Side-chain swaps in a nanobody against a probable molybdenum cofactor guanylyltransferase

The target is a probable molybdenum cofactor guanylyltransferase from Bacillales.

Target sequence: MNATAIILAGGKSSRMGTNKALLPMDGKPNIELIKDQLTPFFSDIIVVTNDFEAYEFLKVPMVKDEYVGKGPLAGIHTGLKNSNTETNFFVACDMPFVSGELAQYLVSLCENYDAVVPNINGTLHPLFSVFKKETLPKIEQCLQAERLRIRDFLNEVAVLFVHENDIDPVLVGNIEKVFYNMNYPVDYEKARNWLKQ

Starting nanobody, numbered sequentially rather than by an antibody scheme: QVQLVESGGGLVQAGGSLRLSCAASGSIGRIVGMGWYRQAPGKQREVVATSTRTGSTDYADSVKGRFTISRDNDKNTVDLQMNNLKPEDTADYYCRAIYLPPSGRFEGYWGQGTQVTVSS

Modelled complex:
């Protein structure tokens, strides 16, 4: 795979009451499970965080946001800026069941597009998506203009939207599980129940 | 070229068991997902069981607890152990594999199918 995987661990966990990236999942921190799913498919993995000490155990390069406090678009900016590859896969740490197979597939679709973004059952997943490094100037324009919504950035680039019917079940298994988000404590308990299956 | 060869189908009485096997030839080591589909007469082809390269498995609701998929990534084989078979399991069963060749373009392949008939 000629791409970098970037794990976004800089978000606030206010609704969860604790750091989502470090919640125990099957005996290890959630972010480590995410890393382990991506490692077979990506030669380079970067963590975007403002707390290097918290994630030193991962033994991967870490980078801080240049645009502090400007949300997930700032994390994408920093990931692209510090990547050495044209094509880059992004995943937020609230998606514990990331599929490395799906990530690799999305990267493969990005040849003639600036971004590849899943649209699963009508929900966009821009923090489980592929962005080209060449979009960095447009992201900087958005950040400088205080246009912080990722959807506004997506309107300015060539995006391939990938729907659930575009994804072979043999590649990913349970797509509902793969796109599951942990936003509240009850979501964490549901995620733990999937791990027991 | 990649070829998928199924075996193990046949006629079995309700409550019986069969084991389907699928072997992939060709680009060994580049398969990123394998699984089984089935198609009953007059119905659409449906996914039955899946096994990803990283070991995740999933099953159609109608077969959970009765069918077990197992995959050998070194041999590029996928087996489907089918227990407690019911007449509604009667179908053509197709092996499906997803390949990632050096070109970087994902490719999907189908086997020729193997018939399973469950008599009451």
């Amino acid at each position: 795979m000629n791409a970098t995987a970037i794990i976004l661990a800089g978000g606030k966990s206010s609704r969860m009451g604790t750091n989502k990236a470090l919640l125990p999942m099957d005996g290890k921190p959630n972010i480590e499970l995410i890393k382990d799913q991506l490692t077979p498919f990506f030669s380079d993995i970067i963590v975007v965080t403002n707390d290097f000490e918290a994630y030193e155990f991962l033994k991967v390069p870490m980078v801080k946001d240049e645009y502090v406090g400007k949300g997930p678009l700032a994390g994408i900016h920093t990931g692209l800026k510090n990547s050495n590859t044209e094509t880059n896969f992004f995943v937020a740490c609230d998606m514990p069941f990331v599929s490395g197979e799906l990530a690799q597939y999305l990267v493969s679709l990005c040849e003639n597009y600036d971004a590849v973004v899943p649209n699963i059952n009508g929900t966009l997943h821009p923090l489980f998506s592929v962005f080209k490094k060449e979009t960095l100037p447009k992201i900087e324009q958005c950040l400088q203009a205080e246009r912080l919504r990722i959807r506004d950035f997506l309107n300015e680039v060539a995006v391939l939207f990938v729907h659930e019917n575009d994804i072979d079940p043999v590649l990913v298994g349970n797509i509902e599980k793969v796109f599951y988000n942990m936003n509240y404590p009850v979501d964490y308990e549901k995620a733990r129940n999937w791990l027991k299956q | 070229q990649v070829q998928l060869v199924e075996s193990g189908g046949g006629l079995v009485q309700a409550g019986g068991s069969l084991r389907l096997s699928c072997a992939a030839s060709g680009s060994i080591g580049r398969i990123v997902g394998m699984g089984w589909y089935r198609q009953a007469p007059g119905k659409q082809r449906e996914v039955v069981a899946t096994s990803t390269r990283t070991g995740s498995t999933d099953y159609a609701d109608s077969v959970k607890g009765r069918f077990t998929i197992s995959r050998d990534n070194d041999k590029n084989t996928v087996d489907l152990q089918m227990n407690n078979l019911k007449p509604e399991d009667t179908a053509d069963y197709y092996c499906r594999a997803i390949y990632l060749p050096p070109s970087g373009r994902f490719e999907g392949y189908w086997g020729q199918g193997t018939q399973v008939t469950v008599s009451s």

All structures and binding outcomes described here are computed, not measured.

Round 1 applies G35F, I98N, L100S and F106M to the starting binder, the initial reference. Gly35 in CDR1 grazes target Val170. In CDR3, Ile98 meets target Asp168 and Val170, Leu100 meets Gln104, and Phe106 lies against Gln104, Tyr105, Ser108 and Leu171. When these swaps enter the binder, predicted affinity falls sharply. The variant cannot be placed reliably on the target. Loss of hydrophobic surface in CDR3 and crowding at position 35 are both plausible causes.

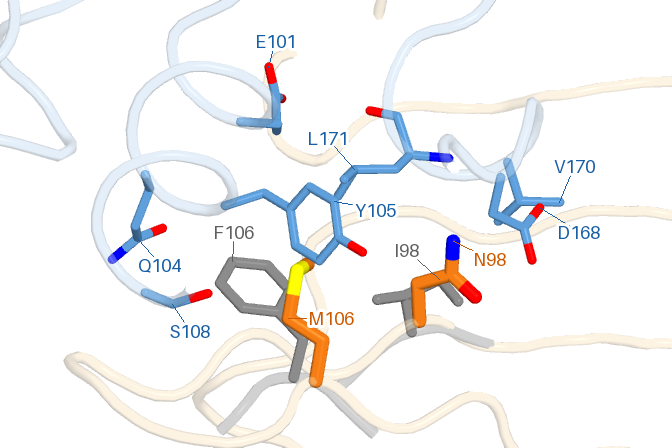
F106M and I98N overlaid on the reference pose near target Tyr105, Val170 and Leu171, with old side chains gray, new ones orange and target residues blue. Each close-up shows one of several predicted models, with close polar atoms joined by dashes; the text follows the consensus of the predictions, so the two can differ.

Round 2 makes V32I and D58Q. Val32 in CDR1 contacts target Leu171, and Asp58 in CDR2 rests against target Gly173 and Asn174. The effect on predicted binding, judged against the reference, is a reduction. Ile32 additionally reaches target Glu101, and Gln58 keeps the same partners, so the contacts do not explain the loss. Neither swap is kept.

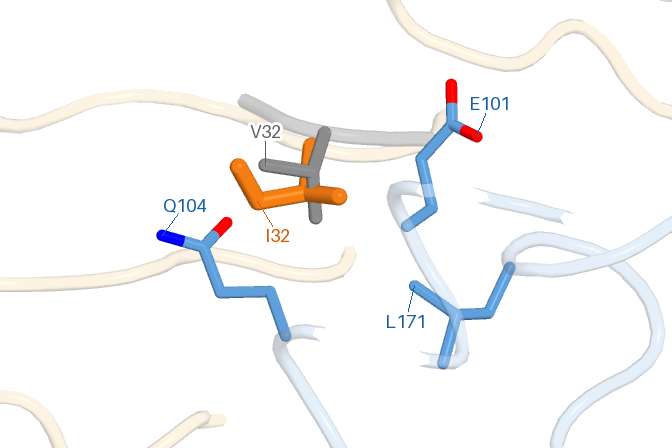
V32I beside target Glu101, Gln104 and Leu171.

Round 3 combines G33R, L100F, G104K and F106I. Binder Gly33 and Gly104 only brush target Val170 and Ser108, respectively, while Leu100 and Phe106 share target Gln104. With these swaps, the binder is predicted to bind much less tightly, and its position becomes uncertain. Long cationic side chains may not fit where the glycines sit, and isoleucine may cover less of the target helix than phenylalanine does.

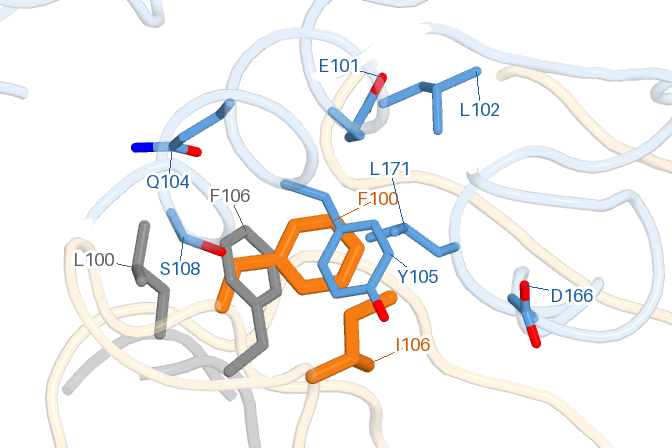
F106I and L100F overlaid on the reference pose near target Gln104, Tyr105 and Leu171.

Round 4 introduces G35W and S51W, in CDR1 and CDR2, where both original residues lie at the margin of target Val170. The computed consequence for complex formation is a large loss. No dependable binding mode emerges. A light contact need not mean spare room, and the indole rings may crowd the interface or disturb the nanobody's own fold.

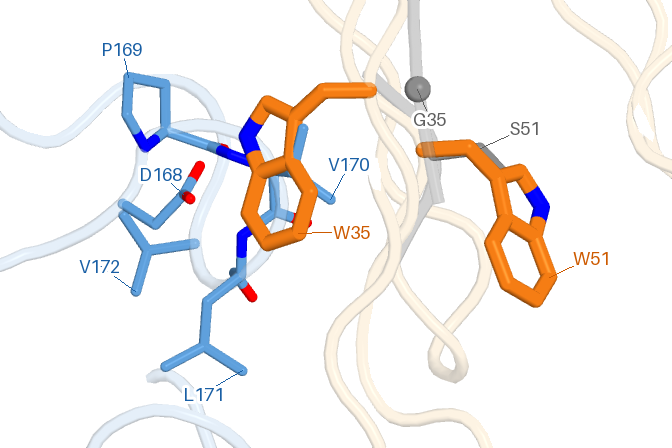
G35W and S51W overlaid on the reference pose near target Pro169, Val170 and Leu171.

Round 5 pairs V32I with R53Y. Val32 touches target Leu171, and Arg53 in CDR2 forms a backbone hydrogen bond with target Glu101. In the presence of these swaps, predicted binding is enhanced, and the variant becomes the reference.

Tyr53 retains the backbone bond and lies against target Pro40, Phe41 and Glu101, while Ile32 contacts Phe41, Glu101 and Leu171. Binder Arg30 now meets target Phe41 and hydrogen-bonds to the Pro40 backbone. Binder Ile98 reaches target Leu171, although Thr54 loses Phe41. An aromatic ring suits a proline and phenylalanine surface, and V32I was also part of the loss in round 2, so tyrosine is the likelier contributor, though it is not tested alone.

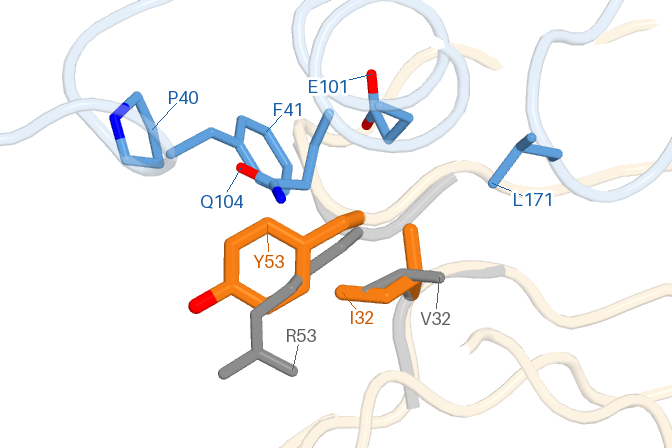
R53Y and V32I beside target Pro40, Phe41, Glu101 and Leu171.

Round 6 makes R30P, Y53G, T54S and F106Y. Arg30 and Tyr53 cover target Pro40 and Phe41, Thr54 hydrogen-bonds to target Gln37 and Glu101, and Phe106 spans target Gln104, Tyr105, Ser108 and Leu171. When these swaps are introduced, predicted affinity drops steeply.

Pro30 makes no lasting contact, Gly53 only skims target Glu101, and Ser54 keeps Glu101 but not Gln37. Tyr106 gains a hydrogen bond to target Gln104 but gives up Ser108, and binder Ile32 loses target Phe41 and Glu101. Uncovering the Pro40 and Phe41 patch probably accounts for much of the decline.

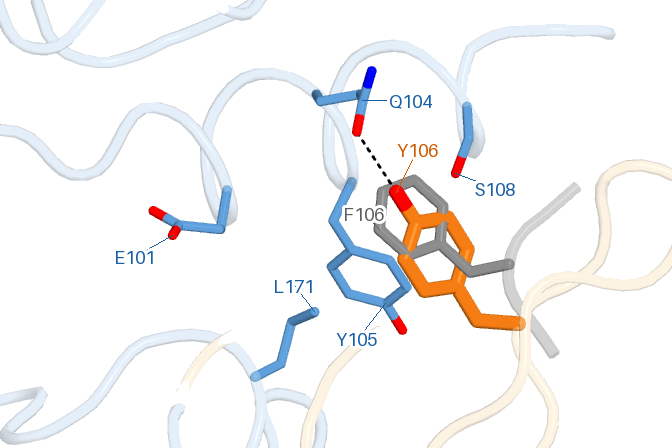
F106Y beside target Gln104, Tyr105, Ser108 and Leu171.

Round 7 tests R30I, G35S, D58K and I98Y. Arg30 holds target Pro40 and Phe41, while Gly35, Asp58 and Ile98 lie along the target stretch from Asp168 to Asn174. The effect on modelled binding is a large reduction, with no trustworthy placement. Isoleucine lacks arginine's side-chain hydrogen-bond donors, and tyrosine may be too large beside target Val170, but the causes cannot be separated.

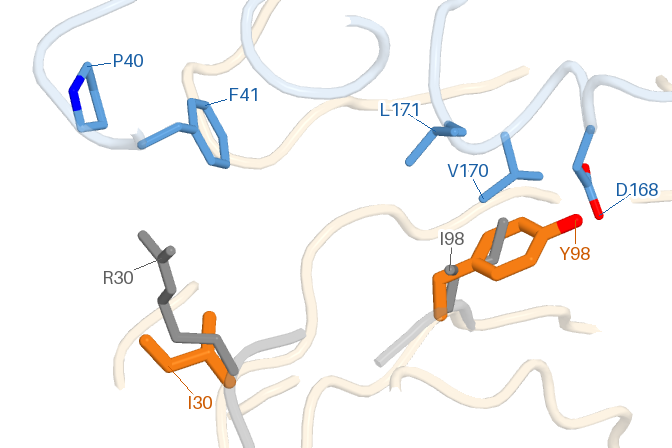
I98Y and R30I overlaid on the reference pose near target Pro40, Phe41 and Val170.

Round 8 makes G33K and T52D. Gly33 borders target Val170, and Thr52 in CDR2 hydrogen-bonds to target Glu101 and touches Val172. With this pair, the binder is expected to bind far less tightly, and the complex is poorly defined. Aspartate would replace a hydroxyl donor with a negative charge facing the target's glutamate, and lysine may crowd Val170.

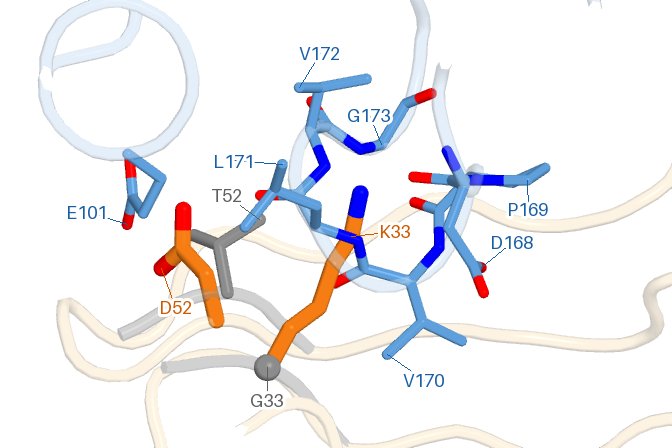
T52D and G33K overlaid on the reference pose near target Glu101, Val170 and Val172.

Round 9 combines T50F, S51M, T54N and R96K. In CDR2, Thr50 sits against target Pro169 and Val170, Ser51 grazes Val170, and Thr54 bonds to Gln37 and Glu101. Arg96 in CDR3 forms a salt bridge with target Asp168 and touches Val170. The predicted result for complex formation is a large loss, without a reliable arrangement of the chains. Phenylalanine may overfill position 50, and lysine keeps arginine's charge but not its broad hydrogen-bonding head.

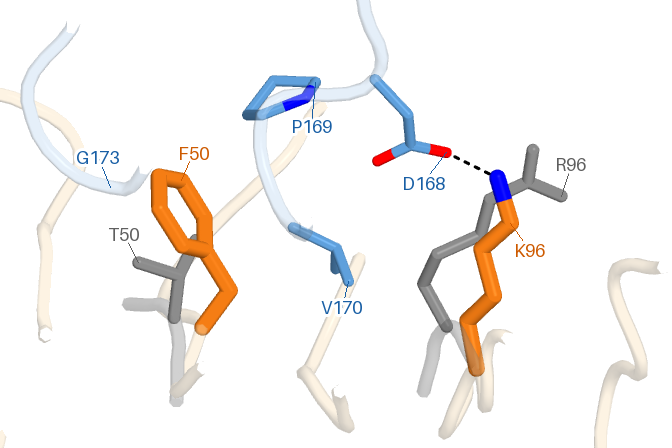
T50F and R96K beside target Asp168, Pro169 and Val170.

Round 10 applies T50W, D58Y, I98V and F106Y. Thr50 and Ile98 both contact target Val170, Asp58 meets target Gly173 and Asn174, and Phe106 covers target Tyr105 and its neighbors. In their presence, computed binding is greatly diminished and no convincing complex forms. Tryptophan in place of the compact Thr50 is a likely obstacle, though any of the swaps may contribute.

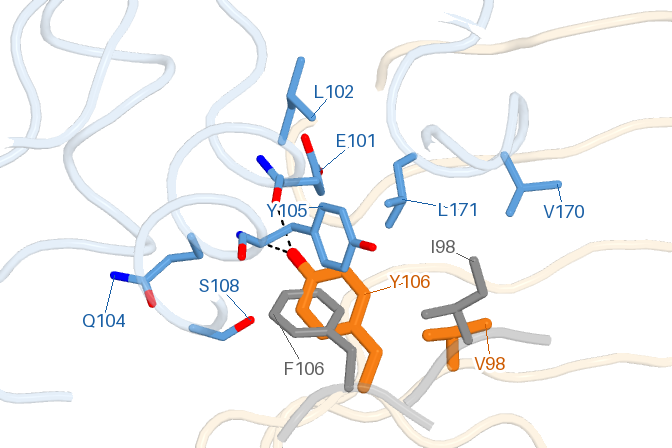
F106Y and I98V beside target Gln104, Tyr105, Val170 and Leu171.

Round 11 makes G33D and I98R. Gly33 skirts target Val170, and Ile98 lies against target Asp168, Val170 and Leu171. When these swaps are made, predicted affinity falls a long way, and the binder finds no settled position. Although arginine could in principle pair with target Asp168, both swaps bring charge to the nonpolar Val170, where shedding water would probably be costly.

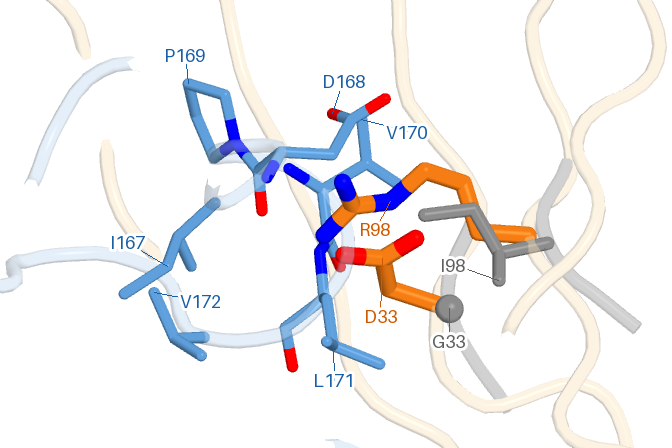
I98R and G33D overlaid on the reference pose near target Asp168, Val170 and Leu171.

Round 12 pairs G33D with R96N. Both original residues adjoin target Val170, and Arg96 supplies the salt bridge to target Asp168. The effect on predicted binding is a severe reduction, and the geometry is unresolved. Asparagine is too short and uncharged to reproduce the bridge, but G33D, shared with round 11, could also explain the result.

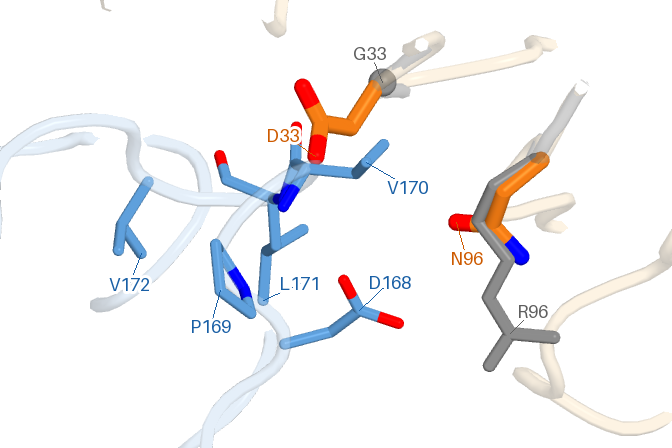
R96N and G33D overlaid on the reference pose near target Asp168 and Val170.

Round 13 introduces I32V, T57I, P101L and E107K. Ile32 contacts target Phe41, Glu101 and Leu171, whereas Thr57 in CDR2 and Pro101 and Glu107 in CDR3 have no persistent target partner. With these swaps, the binder is predicted to bind more tightly, and all are carried into the new reference.

The restored Val32 keeps target Phe41 and Leu171, and Ile57, Leu101 and Lys107 still make no regular contact. Binder Thr54 now rests against target Gln37 and Phe41, and binder Leu100 also reaches Phe41. The gain may be indirect, through altered loop shape or a charge better suited to this acidic site, and no single swap can be credited.

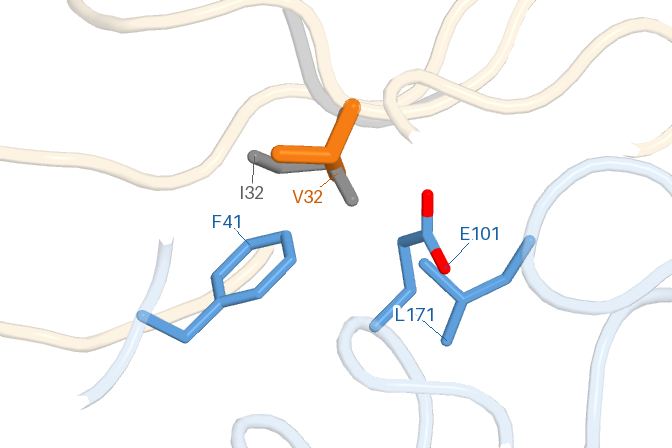
I32V beside target Phe41, Glu101 and Leu171.

Round 14 makes R30M and D58Y. Arg30 bonds to the backbone of target Pro40 and touches Phe41, and Asp58 contacts target Gly173 and Asn174. The computed consequence for complex formation is essentially no difference, so the reference stands. Met30 keeps target Phe41 without the hydrogen bond, and Tyr58 keeps the aspartate's partners. Neither that bond nor the negative charge seems essential, unless the swaps offset each other.

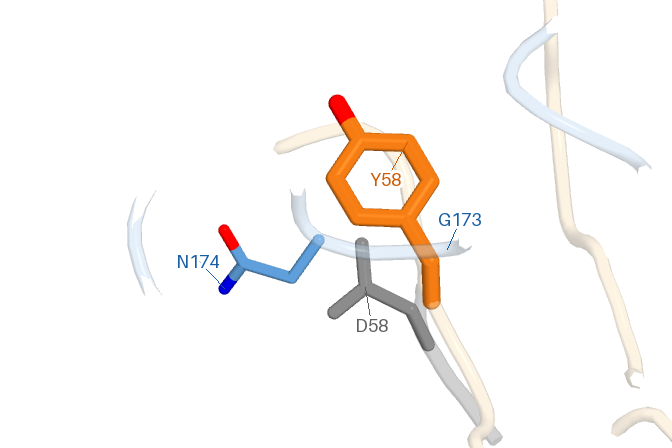
D58Y beside target Gly173 and Asn174.

Round 15 combines Y53D, S56D, D58E and L100I. Tyr53 covers target Pro40, Phe41 and Glu101, Ser56 in CDR2 brushes Val172, Asp58 meets Gly173 and Asn174, and Leu100 touches Phe41 and Gln104. In the presence of these swaps, predicted binding is strongly diminished.

Asp53 retains only the backbone bond to target Glu101, Asp56 loses contact, Glu58 keeps its partners, and Ile100 holds only target Gln104. Binder Arg30 and Val32 also leave target Phe41, and Arg30 loses its hydrogen bond. As in round 6, removing Tyr53 coincides with its neighbors disengaging, which suggests that the ring organizes this patch. Added negative charge near target Glu101 may compound the loss.

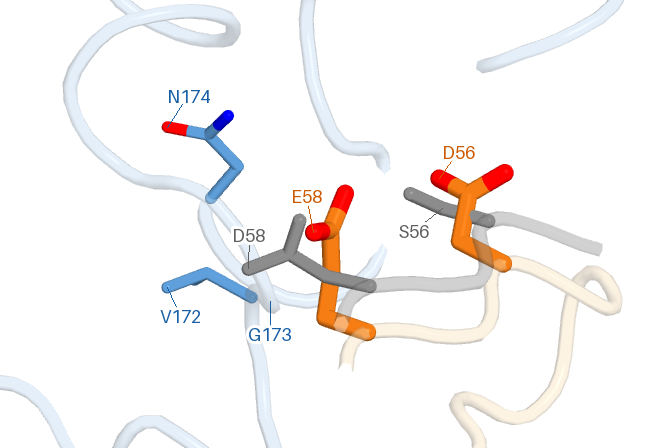
D58E and S56D beside target Val172, Gly173 and Asn174.

Round 16 tests V32H, G33W, T52Q and F106M. Val32 bridges target Phe41 and Leu171, Gly33 borders Val170, Thr52 engages Glu101 and Val172, and Phe106 also meets Leu171. When these swaps go in, expected affinity falls markedly, leaving no credible docking arrangement. Enlarging positions 32, 33 and 52 together probably overcrowds the middle of the interface.

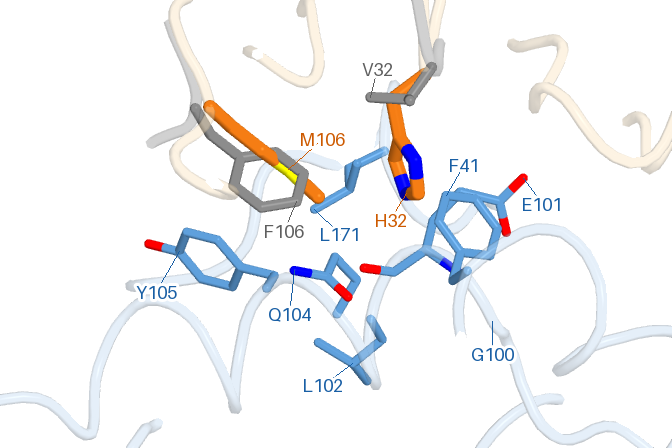
F106M and V32H overlaid on the reference pose near target Phe41, Tyr105 and Leu171.

Round 17 applies R30P, T50V, D58K and F106I. The original residues contact, respectively, target Pro40 and Phe41, Pro169 and Val170, Gly173 and Asn174, and the surface around Tyr105. The effect on predicted binding is a large reduction, and the placement is unreliable. Valine nearly matches threonine in size, so bulk at position 50 is an unlikely cause here. Proline may distort CDR1, and the ring at position 106 may be missed.

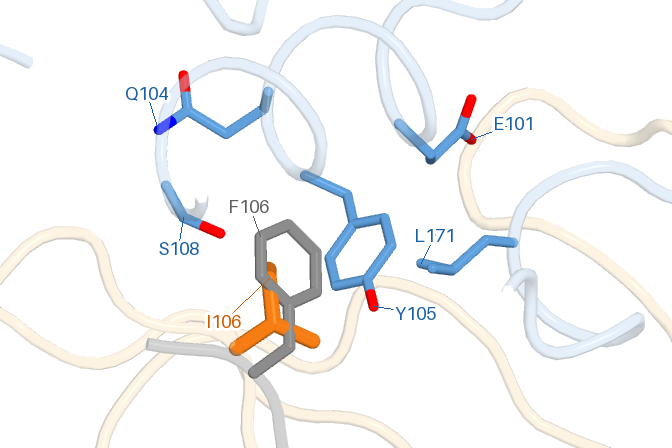
F106I beside target Gln104, Tyr105, Ser108 and Leu171.

Round 18 makes G33R, T50D, Y53I and F106L. Gly33 and Thr50 adjoin target Val170, Tyr53 covers target Pro40 and Phe41, and Phe106 lies between target Tyr105 and Leu171. With these swaps, the binder is modelled as binding far less tightly, with no well-supported orientation. They bring charge to a nonpolar surface and remove both aromatic rings, either of which might suffice.

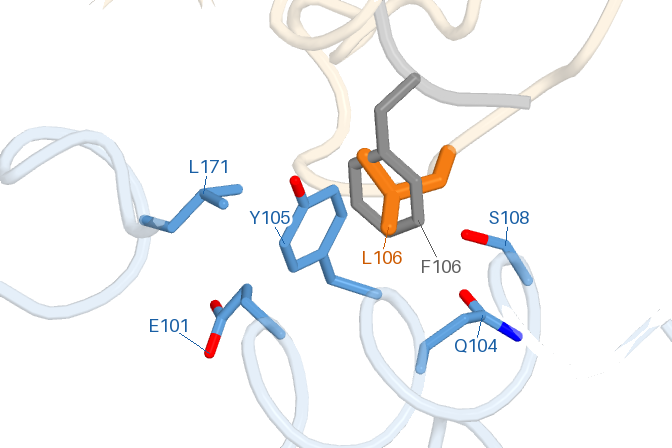
F106L beside target Gln104, Tyr105, Ser108 and Leu171.

The best design overall is the reference from round 13, which differs from the start by R53Y, T57I, P101L and E107K. It is predicted to bind far better than the starting nanobody, through a confidently modelled interface that also includes a salt bridge from binder Arg105 to target Glu111.

Best design: QVQLVESGGGLVQAGGSLRLSCAASGSIGRIVGMGWYRQAPGKQREVVATSTYTGSIDYADSVKGRFTISRDNDKNTVDLQMNNLKPEDTADYYCRAIYLLPSGRFKGYWGQGTQVTVSS

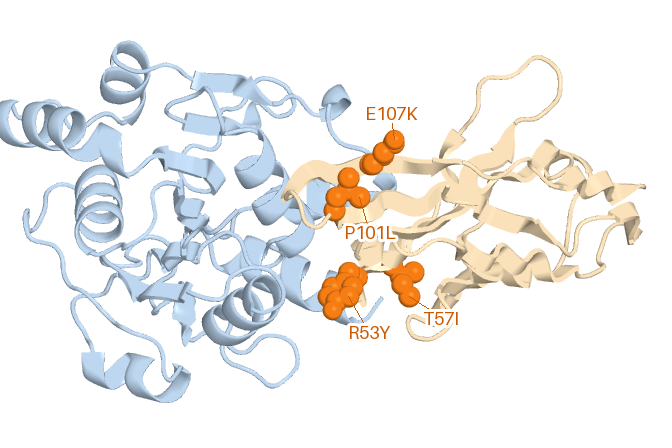
The whole final complex, with the target pale blue, the binder pale orange and side chains that differ from the start as orange spheres.

The predictions favor a binder that covers the target's nonpolar patches while pairing with its acidic residues. Target Pro40 and Phe41 are best served by an aromatic ring at binder position 53, supported by Arg30, Val32, Thr54 and Leu100. Target Glu101 suits small hydroxyl side chains at positions 52 and 54, and target Asp168 suits Arg96 and framework Tyr37. The target stretch from Pro169 to Leu171 takes compact, uncharged residues such as Val47, Thr50 and Ile98, while Phe106 covers the helix around target Tyr105. Positions 30 and 58 appear to allow some variation.

The predictions disfavor bulk or charge at binder Gly33, replacement of Gly35, large rings at positions 50 and 51, acidic residues facing target Glu101, and loss of Tyr53, Arg96 or Phe106. Because every round changes several residues at once, these preferences are inferred from combinations rather than established for any single swap.